The target was the acyl carrier protein from Nocardiaceae.

Target sequence: MSETLAGVADIATAFGSATGISRDLRPDDSLTKDLGIDSIASIEMMGLLESRFGVNLIDNPRIVGTETVLQLVDLINDLQTGRVA

Starting antibody Fv, numbered sequentially along each chain: VH: QVQLVQSGAEVKKPGSSVKVSCKASGGTSRAVIISWVRQAPGQGLEWMGGILHLFLTTNYAQKFQGRVTITADESTSTAYMELSSLRSEDTAVYYCARVSISISPSGSSRYYILEIWGQGTTVTVSS VL: QSALTQPASVSASPGQSITISCTGTSSDVGGNNYVSWYQQHPGKAPKLLIFDVSKRPSGVSHRFSGSKSGNTASLTISGLQAEDEADYYCASKKDGDDWVFGTGTKVTVL

Here is the predicted structure of the unmutated complex.
Amino acid sequence: MSETLAGVADIATAFGSATGISRDLRPDDSLTKDLGIDSIASIEMMGLLESRFGVNLIDNPRIVGTETVLQLVDLINDLQTGRVA
Amino acid sequence: QVQLVQSGAEVKKPGSSVKVSCKASGGTSRAVIISWVRQAPGQGLEWMGGILHLFLTTNYAQKFQGRVTITADESTSTAYMELSSLRSEDTAVYYCARVSISISPSGSSRYYILEIWGQGTTVTVSS
Amino acid sequence: QSALTQPASVSASPGQSITISCTGTSSDVGGNNYVSWYQQHPGKAPKLLIFDVSKRPSGVSHRFSGSKSGNTASLTISGLQAEDEADYYCASKKDGDDWVFGTGTKVTVL
């Protein structure tokens, strides 16, 4: 995988793929409250992001503290940097 | 070899609450959903709700909204279902079941199944 | 709250084939492929037979098959055996994370 950093647009793409809803996301949008994703969509989004960025999200304990779009972006980018180190 | 082991049988009075536990052994994953399904004597299966361990997100059947609370304790791999304001018609066997969701890297294959079931917990509500 | 409709009972002789219907709506059986079938023997927890309309988990006999057309899913048991005598339930995901079970079908082997 390339060392491509994640952005809000990548979260929006995964959200659209999992839900069929295309919209711009805000960094402060809550994944569960503002995006309203259900359990299937949540797991699908995480799987798509794992595949795109070559990271492990679902089984990573740090996912528990992730509530917002920006927090998810930061987690992905931290995991990519740590994987390379 | 994942197993779900539920807490023992309960006898309750009308108006009280019951809390049933469901402990997973043999592995844990944050992609696991624990669903709760009940079966009254001589009746069919009825889905009550579930919890996604990933974000501790809950979903409840409309019939039970306001009376059921589903929680999870990640440190002990245990989910809980609490049903309040019990009535005689809540007499049933309560099952937990593990739901697995699989998505291929291309997104082309998905499934959502009640793969593994607990042994059931009998709750009897009588005066 | 609407359960999926199944026949209350079906009976046949050993070696015959039976088909159990499971009828829902466009918001469940007709709206997605998260349709599954469960076998339940008396006093036992349900056991998964079929998922994603037609797929069998490992260890489930090829005698069990599933299909769907419109709002109706079907379970077929071919080569009926005595141990197939049980209750059978379909289930479907609804819109969102809700699930719904069928009313159940008692299969009797004559």
């Amino acid at each position: 995988m390339s060392e491509t950093l994640a952005g809000v647009a990548d979260i929006a793409t995964a959200f659209g793929s999992a839900t069929g809803i295309s919209r711009d996301l805000r960094p402060d949008d809550s994944l569960t409250k503002d995006l309203g994703i259900d359990s299937i969509a949540s797991i699908e989004m995480m799987g798509l992001l794992e595949s795109r960025f070559g990271v492990n999200l679902i089984d990573n304990p740090r996912i528990v503290g992730t509530e917002t779009v920006l927090q998810l972006v930061d987690l992905i980018n931290d995991l990519q940097t740590g994987r390379v180190a | 070899q994942v197993q779900l082991v539920q807490s023992g049988a309960e006898v309750k009075k009308p108006g009280s609450s019951v809390k049933v536990s469901c402990k997973a052994s043999g592995g844990t994953s944050r992609a696991v959903i624990i669903s709760w399904v009940r079966q009254a004597p001589g009746q069919g299966l009825e889905w009550m709700g579930g919890i996604l361990h990933l974000f501790l997100t809950t979903n409840y059947a409309q019939k039970f909204q306001g009376r059921v609370t589903i929680t999870a304790d990640e440190s002990t791999s245990t989910a809980y279902m609490e049903l309040s304001s019990l009535r005689s018609e809540d007499t049933a066997v309560y099952y937990c079941a593990r739901v697995s969701i699989s998505i291929s890297p291309s997104g082309s294959s998905r499934y959502y199944i009640l793969e593994i079931w607990g042994q059931g917990t009998t709750v009897t509500v009588s005066s | 709250q609407s359960a999926l409709t199944q026949p209350a009972s079906v009976s046949a002789s050993p070696g015959q084939s039976i088909t159990i219907s499971c009828t829902g709506t466009s918001s469940d059986v007709g709206g997605n492929n998260y349709v599954s079938w469960y076998q339940q023997h008396p006093g036992k927890a349900p056991k998964l037979l079929i998922f994603d309309v037609s797929k069998r988990p490992s260890g489930v006999s090829h005698r069990f098959s599933g299909s769907k057309s419109g709002n109706t899913a079907s379970l077929t048991i071919s080569g009926l055996q005595a141990e197939d005598e049980a209750d059978y339930y379909c289930a479907s995901k609804k819109d969102g994370d809700d699930w719904v079970f069928g009313t159940g079908t008692k299969v009797t082997v004559l």

All structures and binding outcomes described here were predicted by computation, and none was measured.

The first candidate, VH A31F+P105R, was computed to leave binding essentially unaltered. In CDR-H1, Ala31 had packed against the target's loop residue Ile58, and in CDR-H3, Pro105 had grazed target Ser51. Neither larger replacement kept a steady contact, but VH Arg30 gained a hydrogen bond to the backbone of target Asn60, perhaps offsetting the loss. The starting design remained the reference.

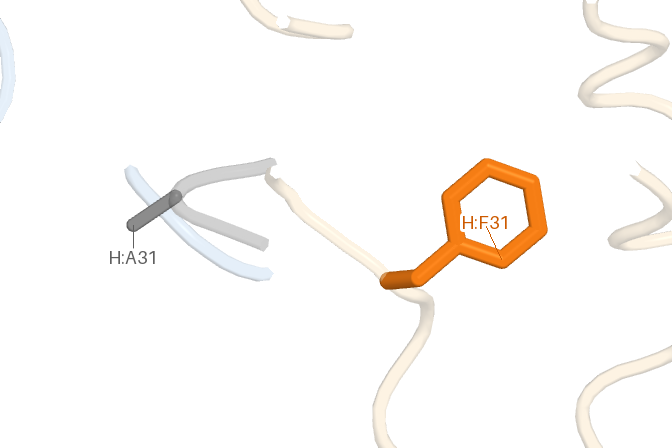
VH A31F, with the old binder laid onto the new pose, the old side chain gray and the new one orange; target residues, blue in the close-ups, are too distant to appear. Dashes in these pictures mark polar contacts in a single prediction; a bond that most other predictions lack is treated as absent in the text.

Taken as a pair, VH S108R+S109A appeared to favor binding in the prediction. Neither CDR-H3 serine had held a steady contact. Arg108 now brushed target Ser17 and Glu44, while Ala109 packed against Glu44 and hydrogen-bonded to it through its own backbone. VH Ala31 and Leu54 gained packing on target Ile43, and Leu54 also on Ile58. These gains apparently outweighed the loss of VH Arg110's salt bridge to Glu44. The candidate became the reference.

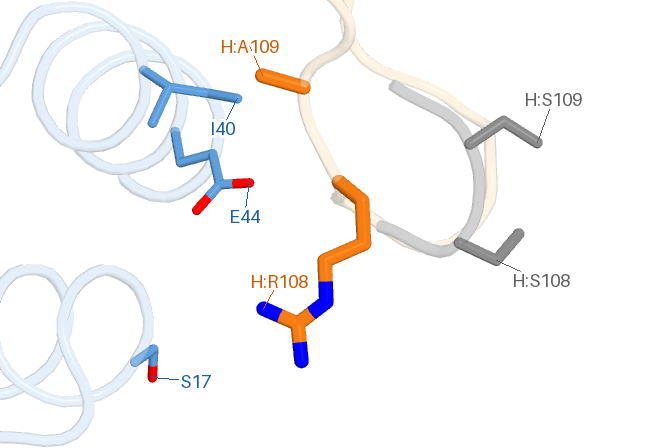
VH S108R+S109A near target Ser17, Ile40 and Glu44, with the old binder laid onto the new pose.

The VL D97M variant was predicted to be a weaker binder than the reference. Asp97, in CDR-L3, had packed against target Asp38 and Ser39 and hydrogen-bonded to the side chain and backbone of Ser39. Methionine kept only the packing on Ser39, while VH Leu54 lost target Ile43 and VH Ile101 lost Ser39. The hydrogen bonds were probably worth more than relief from the like charge of Asp38, and the aspartate was kept.

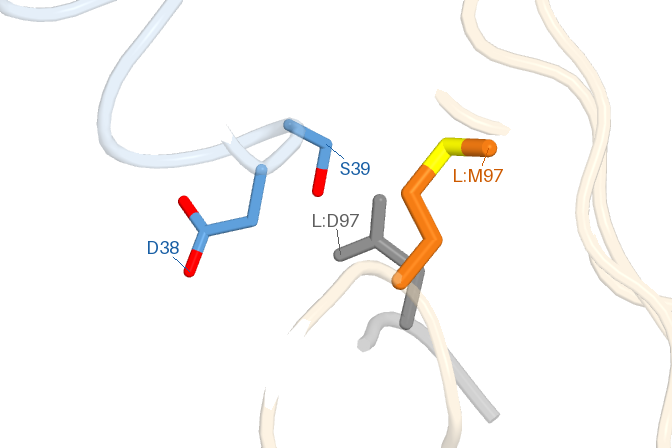
VL D97M beside target Asp38 and Ser39.

What VH T28D+L56F produced in the model was much weaker binding. Thr28, in CDR-H1, had lightly touched target Asp59, whereas Asp28 made no steady contact. In CDR-H2, Phe56 packed on target Val64, which leucine had only grazed. The pose shifted: VH His53 engaged target Ile37 and Asp38, while VH Ser29 and Arg30 lost their hydrogen bonds to Asp59, and Arg30 its packing on Ile58. Repulsion between Asp28 and Asp59 may have dislodged CDR-H1. The pair was rejected.

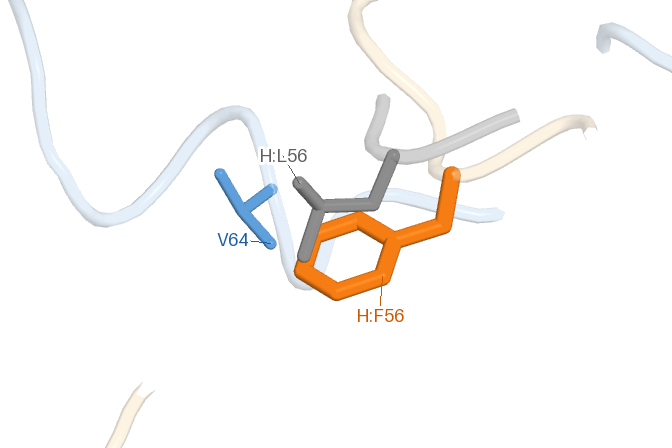
VH L56F beside target Val64.

Much weaker binding was computed for VH I103F + VL D97T. Ile103, in CDR-H3, had packed on Ile43 in a target helix, and VL Asp97 had anchored target Ser39. The candidate had no reliable pose from which to read new contacts. A rigid ring may have fitted the helix poorly, or threonine may have failed to replace the carboxylate's hydrogen bonds. Neither mutation was kept.

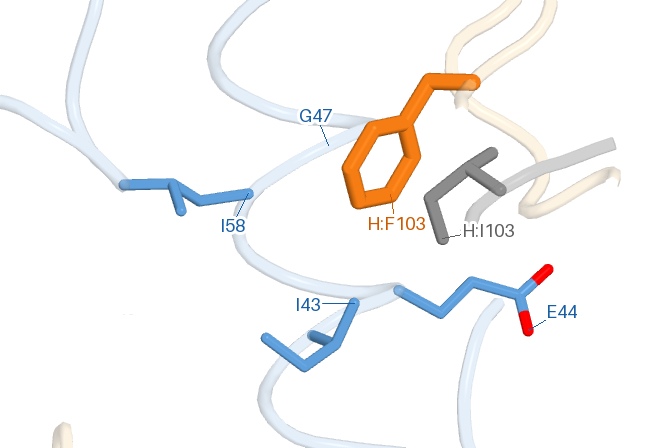
VH I103F with target Ile43, Glu44, Gly47 and Ile58.

Taken on its own, VH Y111T appeared roughly binding-neutral in the model. The CDR-H3 tyrosine had packed on target Ile40, whereas the smaller threonine made no steady contact, and VH Phe55 also lost its packing on target Met46. The ring therefore seemed dispensable, possibly because the light chain also covered Ile40. With nothing gained, the reference stood.

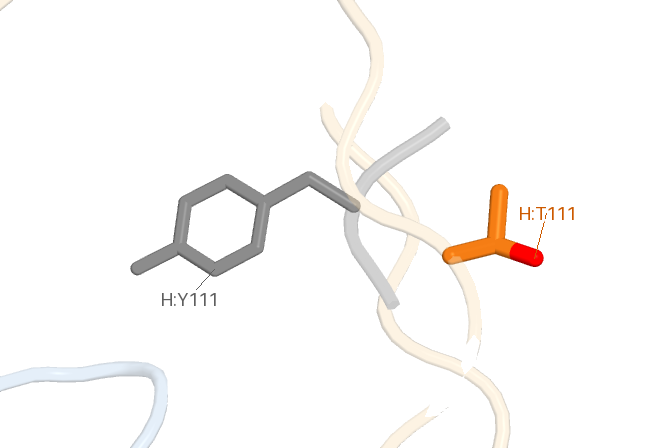
VH Y111T, with the old binder laid onto the new pose and no target residue near enough to draw.

The VH T28D+R30D variant was expected to be a far weaker binder than the reference. Arg30 had packed on target Ile58 and Val64 and made a backbone hydrogen bond to Asp59, which Thr28 grazed. No dependable pose emerged for the variant. Removing a positive charge and adding negative ones beside an acidic target residue plausibly caused repulsion, and the candidate was discarded.

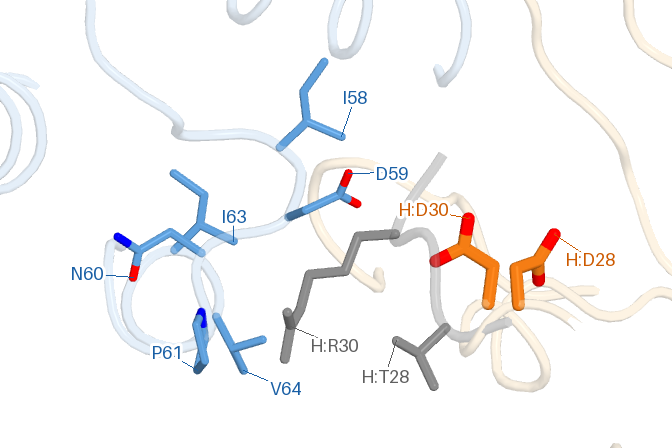
VH T28D+R30D laid onto the earlier design's pose, near target Ile58, Asp59 and Val64.

VH R30Y+L56Y produced weaker predicted binding. Tyr30 lay against target Asp59, Asn60 and Pro61, giving up the arginine's hydrogen bond and its packing on Ile58 and Val64. Tyr56 packed on Val64 more fully than leucine had, but VH Ala31 lost target Ile43. The long, flexible, positive arginine may have suited this loop better than a ring did. The reference was unchanged.

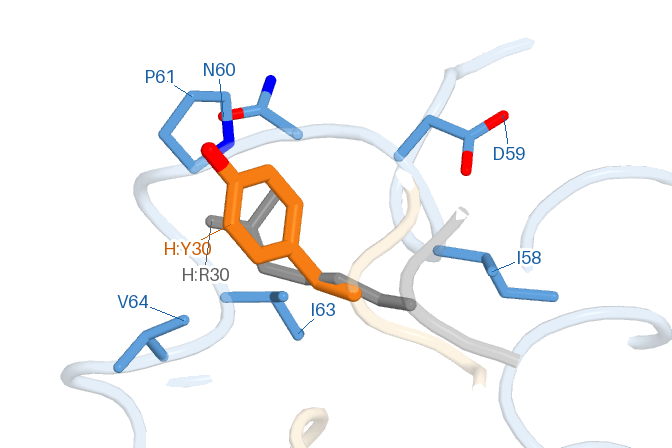
VH R30Y beside the target stretch from Ile58 to Val64.

The computed result for VH R30L+I101Y was weaker binding. Leu30 only skimmed the target loop from Ile58 to Pro61, without the arginine's packing or hydrogen bond. In CDR-H3, Ile101 had packed on target Ser39 and Ile43; Tyr101 kept Ile43 but exchanged Ser39 for Ile58. VH Ile33 gained Ile43, while VH Ala31 and Leu54 lost it, and Leu54 also lost target Ser42. Either the looser hold on the loop or the rearranged helix packing could have been responsible, and both mutations were dropped.

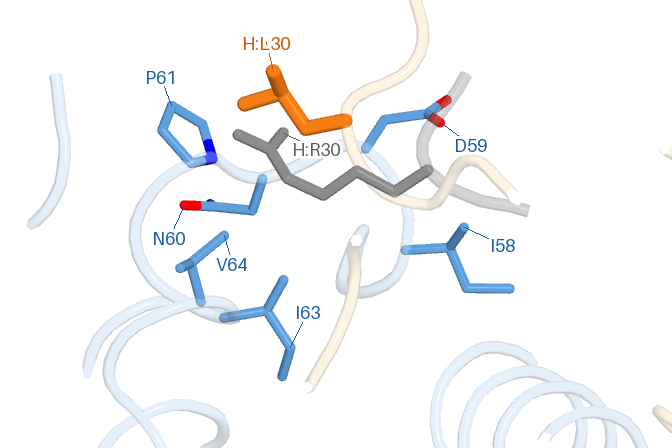
VH R30L near target Ile58, Asp59, Asn60 and Pro61.

Taken together, VH L52P + VL D97N appeared to disfavor binding strongly in the prediction. Both original residues had contacted target Ser39, Leu52 by packing from CDR-H2 and Asp97 also by hydrogen bonding. The candidate could not be placed with confidence. Proline restricts the backbone and may have distorted CDR-H2, while asparagine generally accepts hydrogen bonds less strongly than aspartate. Their effects could not be separated, and neither was retained.

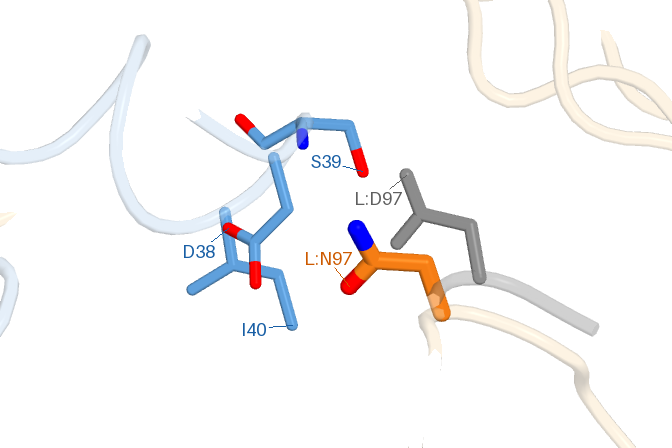
VL D97N with target Asp38, Ser39 and Ile40.

The VH L52W+F55D variant was modelled as a much weaker binder than the reference. Leu52 had rested on target Ser39, and Phe55, also in CDR-H2, on the largely hydrophobic patch of target Leu31, Thr32, Met46 and Ile63. No trustworthy pose was obtained. A short, charged aspartate would cover that patch poorly, and tryptophan may have been too bulky beside the helix. The reference was retained.

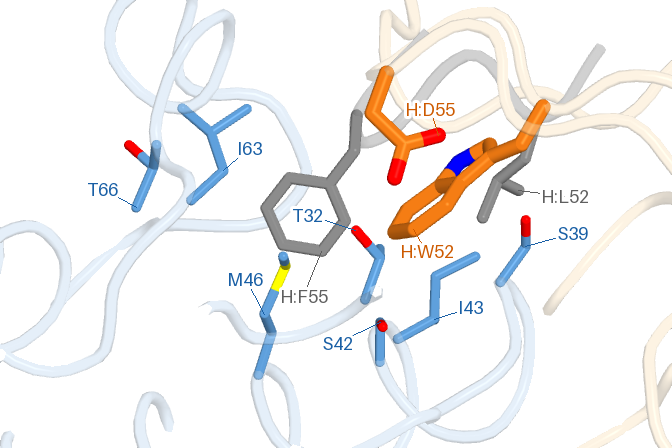
VH L52W+F55D with target Thr32, Ser39, Ile43, Met46 and Ile63.

What VH V99T+I113G produced was tighter predicted binding. Neither CDR-H3 position held a steady target contact before or after, and the only gain was packing of VH Arg30 on target Asp59. The contacts therefore did little to explain the result. Lying toward opposite ends of CDR-H3, the mutations may have altered how the loop settled. This candidate became the reference.

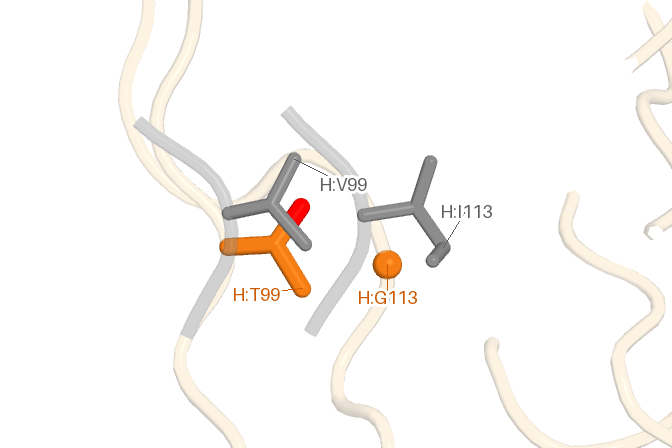
VH V99T+I113G, with no target residue close enough to be shown.

For VH L54Y+I103P, the computation gave much weaker binding. Leu54, in CDR-H2, had nestled among target Ser42, Ile43, Met46, Ile58 and Ile63. Tyr54 kept most of these, lost Ser42, and reached Leu57, hydrogen-bonding to its backbone. Pro103 touched target Gly47 and Ile58 in place of Ile43. VH Arg30 lost Ile58, and VH Phe55 exchanged Ile63 for Ser42. The new contacts did not compensate, perhaps because tyrosine crowded its neighbors or proline reshaped CDR-H3. The pair was set aside.

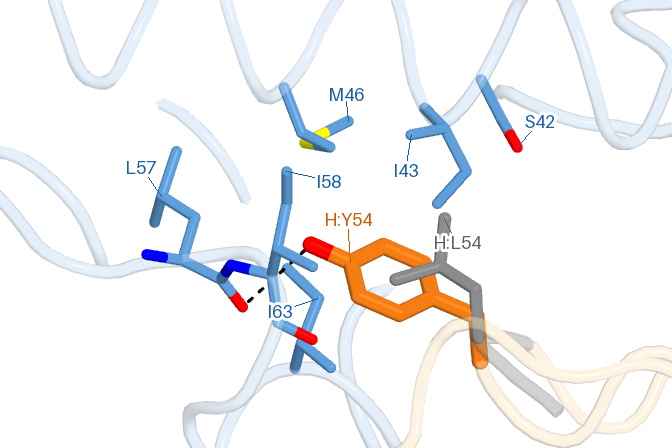
VH L54Y among target Ser42, Ile43, Met46, Leu57, Ile58 and Ile63.

On its own, VH L52F appeared to favor binding in the model. Leucine had packed only on target Ser39, whereas phenylalanine extended over Ser42 and Ile43 as well, although VH Leu54 lost its contact with Ile43. A flat ring of this size apparently covered the helix face more completely, and the single mutation allowed the gain to be assigned to it. The candidate became the reference.

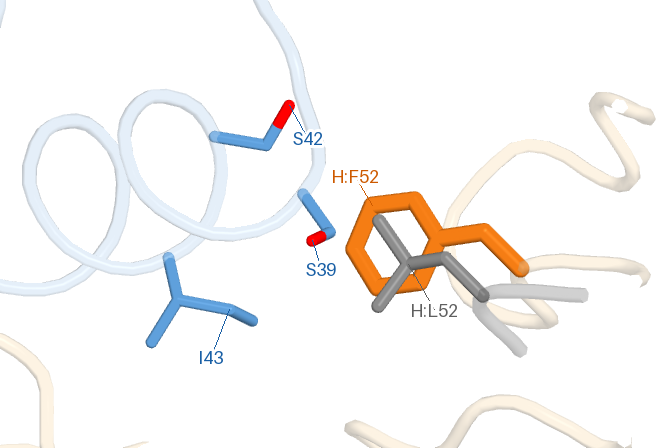
VH L52F against target Ser39, Ser42 and Ile43.

The VH F55R+L56Y variant was predicted to differ little from the reference in binding. Phe55 had packed on target Leu31, Thr32 and Ile63. Arg55 packed on Ile63 and Val64 and hydrogen-bonded to Thr32 and the backbone of Thr66. Tyr56 packed on Val64 as leucine by now did, and VH Thr57 lost target Thr32. Arginine's long aliphatic stem and polar tip seemed to replace the ring at little net cost, but the reference stayed.

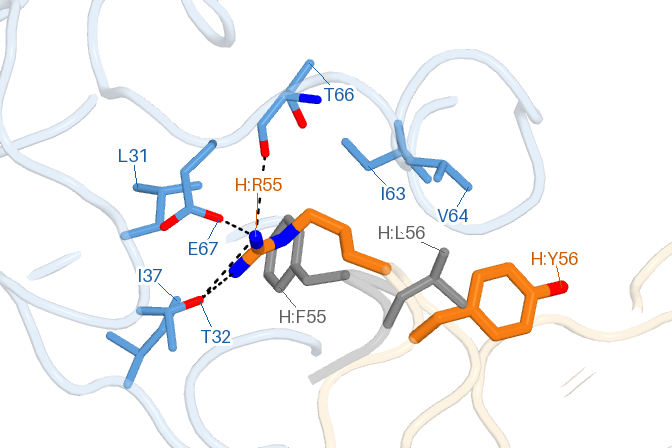
VH F55R+L56Y with target Leu31, Thr32, Ile63, Val64 and Thr66.

The best design overall thus carried VH L52F+V99T+S108R+S109A+I113G. It had a confidently modelled interface and was predicted to bind far more tightly than the starting design.

Final sequence: VH: QVQLVQSGAEVKKPGSSVKVSCKASGGTSRAVIISWVRQAPGQGLEWMGGIFHLFLTTNYAQKFQGRVTITADESTSTAYMELSSLRSEDTAVYYCARTSISISPSGRARYYGLEIWGQGTTVTVSS VL: QSALTQPASVSASPGQSITISCTGTSSDVGGNNYVSWYQQHPGKAPKLLIFDVSKRPSGVSHRFSGSKSGNTASLTISGLQAEDEADYYCASKKDGDDWVFGTGTKVTVL

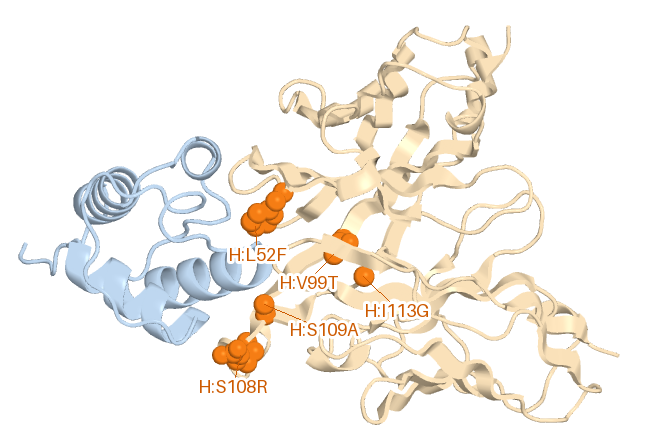
The final complex, with the target pale blue, the binder pale orange and the side chains that differ from the start as orange spheres.

The predictions favored hydrophobic cover over the target helix bearing Ser39, Ser42 and Ile43, supplied by phenylalanine at VH 52 with Ala31, Ile33, Ile101 and Ile103 of the same chain. Beside it, VH Leu54, Phe55 and Leu56 covered target Leu31, Thr32, Ile58, Ile63 and Val64, with arginine at 55 and tyrosine at 56 tolerated together. Target Ile40 was covered by VL Tyr34 and Lys93 and by the apparently dispensable VH Tyr111.

Around this core, the predictions favored polar partners. VL Asp97 hydrogen-bonded to target Ser39, and positive side chains met the acidic residues: VH Arg108 formed a salt bridge with Glu44, which VH Ala109 also held, VL Lys93 formed one with Asp38, and VH Arg30 packed on Asp59. Threonine at VH 99 and glycine at VH 113 helped as a pair without steady contact.

The predictions argued against replacing VL Asp97 or VH Arg30 and against placing aspartate in CDR-H1 near target Asp59. They also disfavored candidates with proline or tryptophan at VH 52, tyrosine at 54 or 101, aspartate at 55, or phenylalanine or proline at 103. Of all these warnings, only the one for VL Asp97 rested on a mutation tested alone.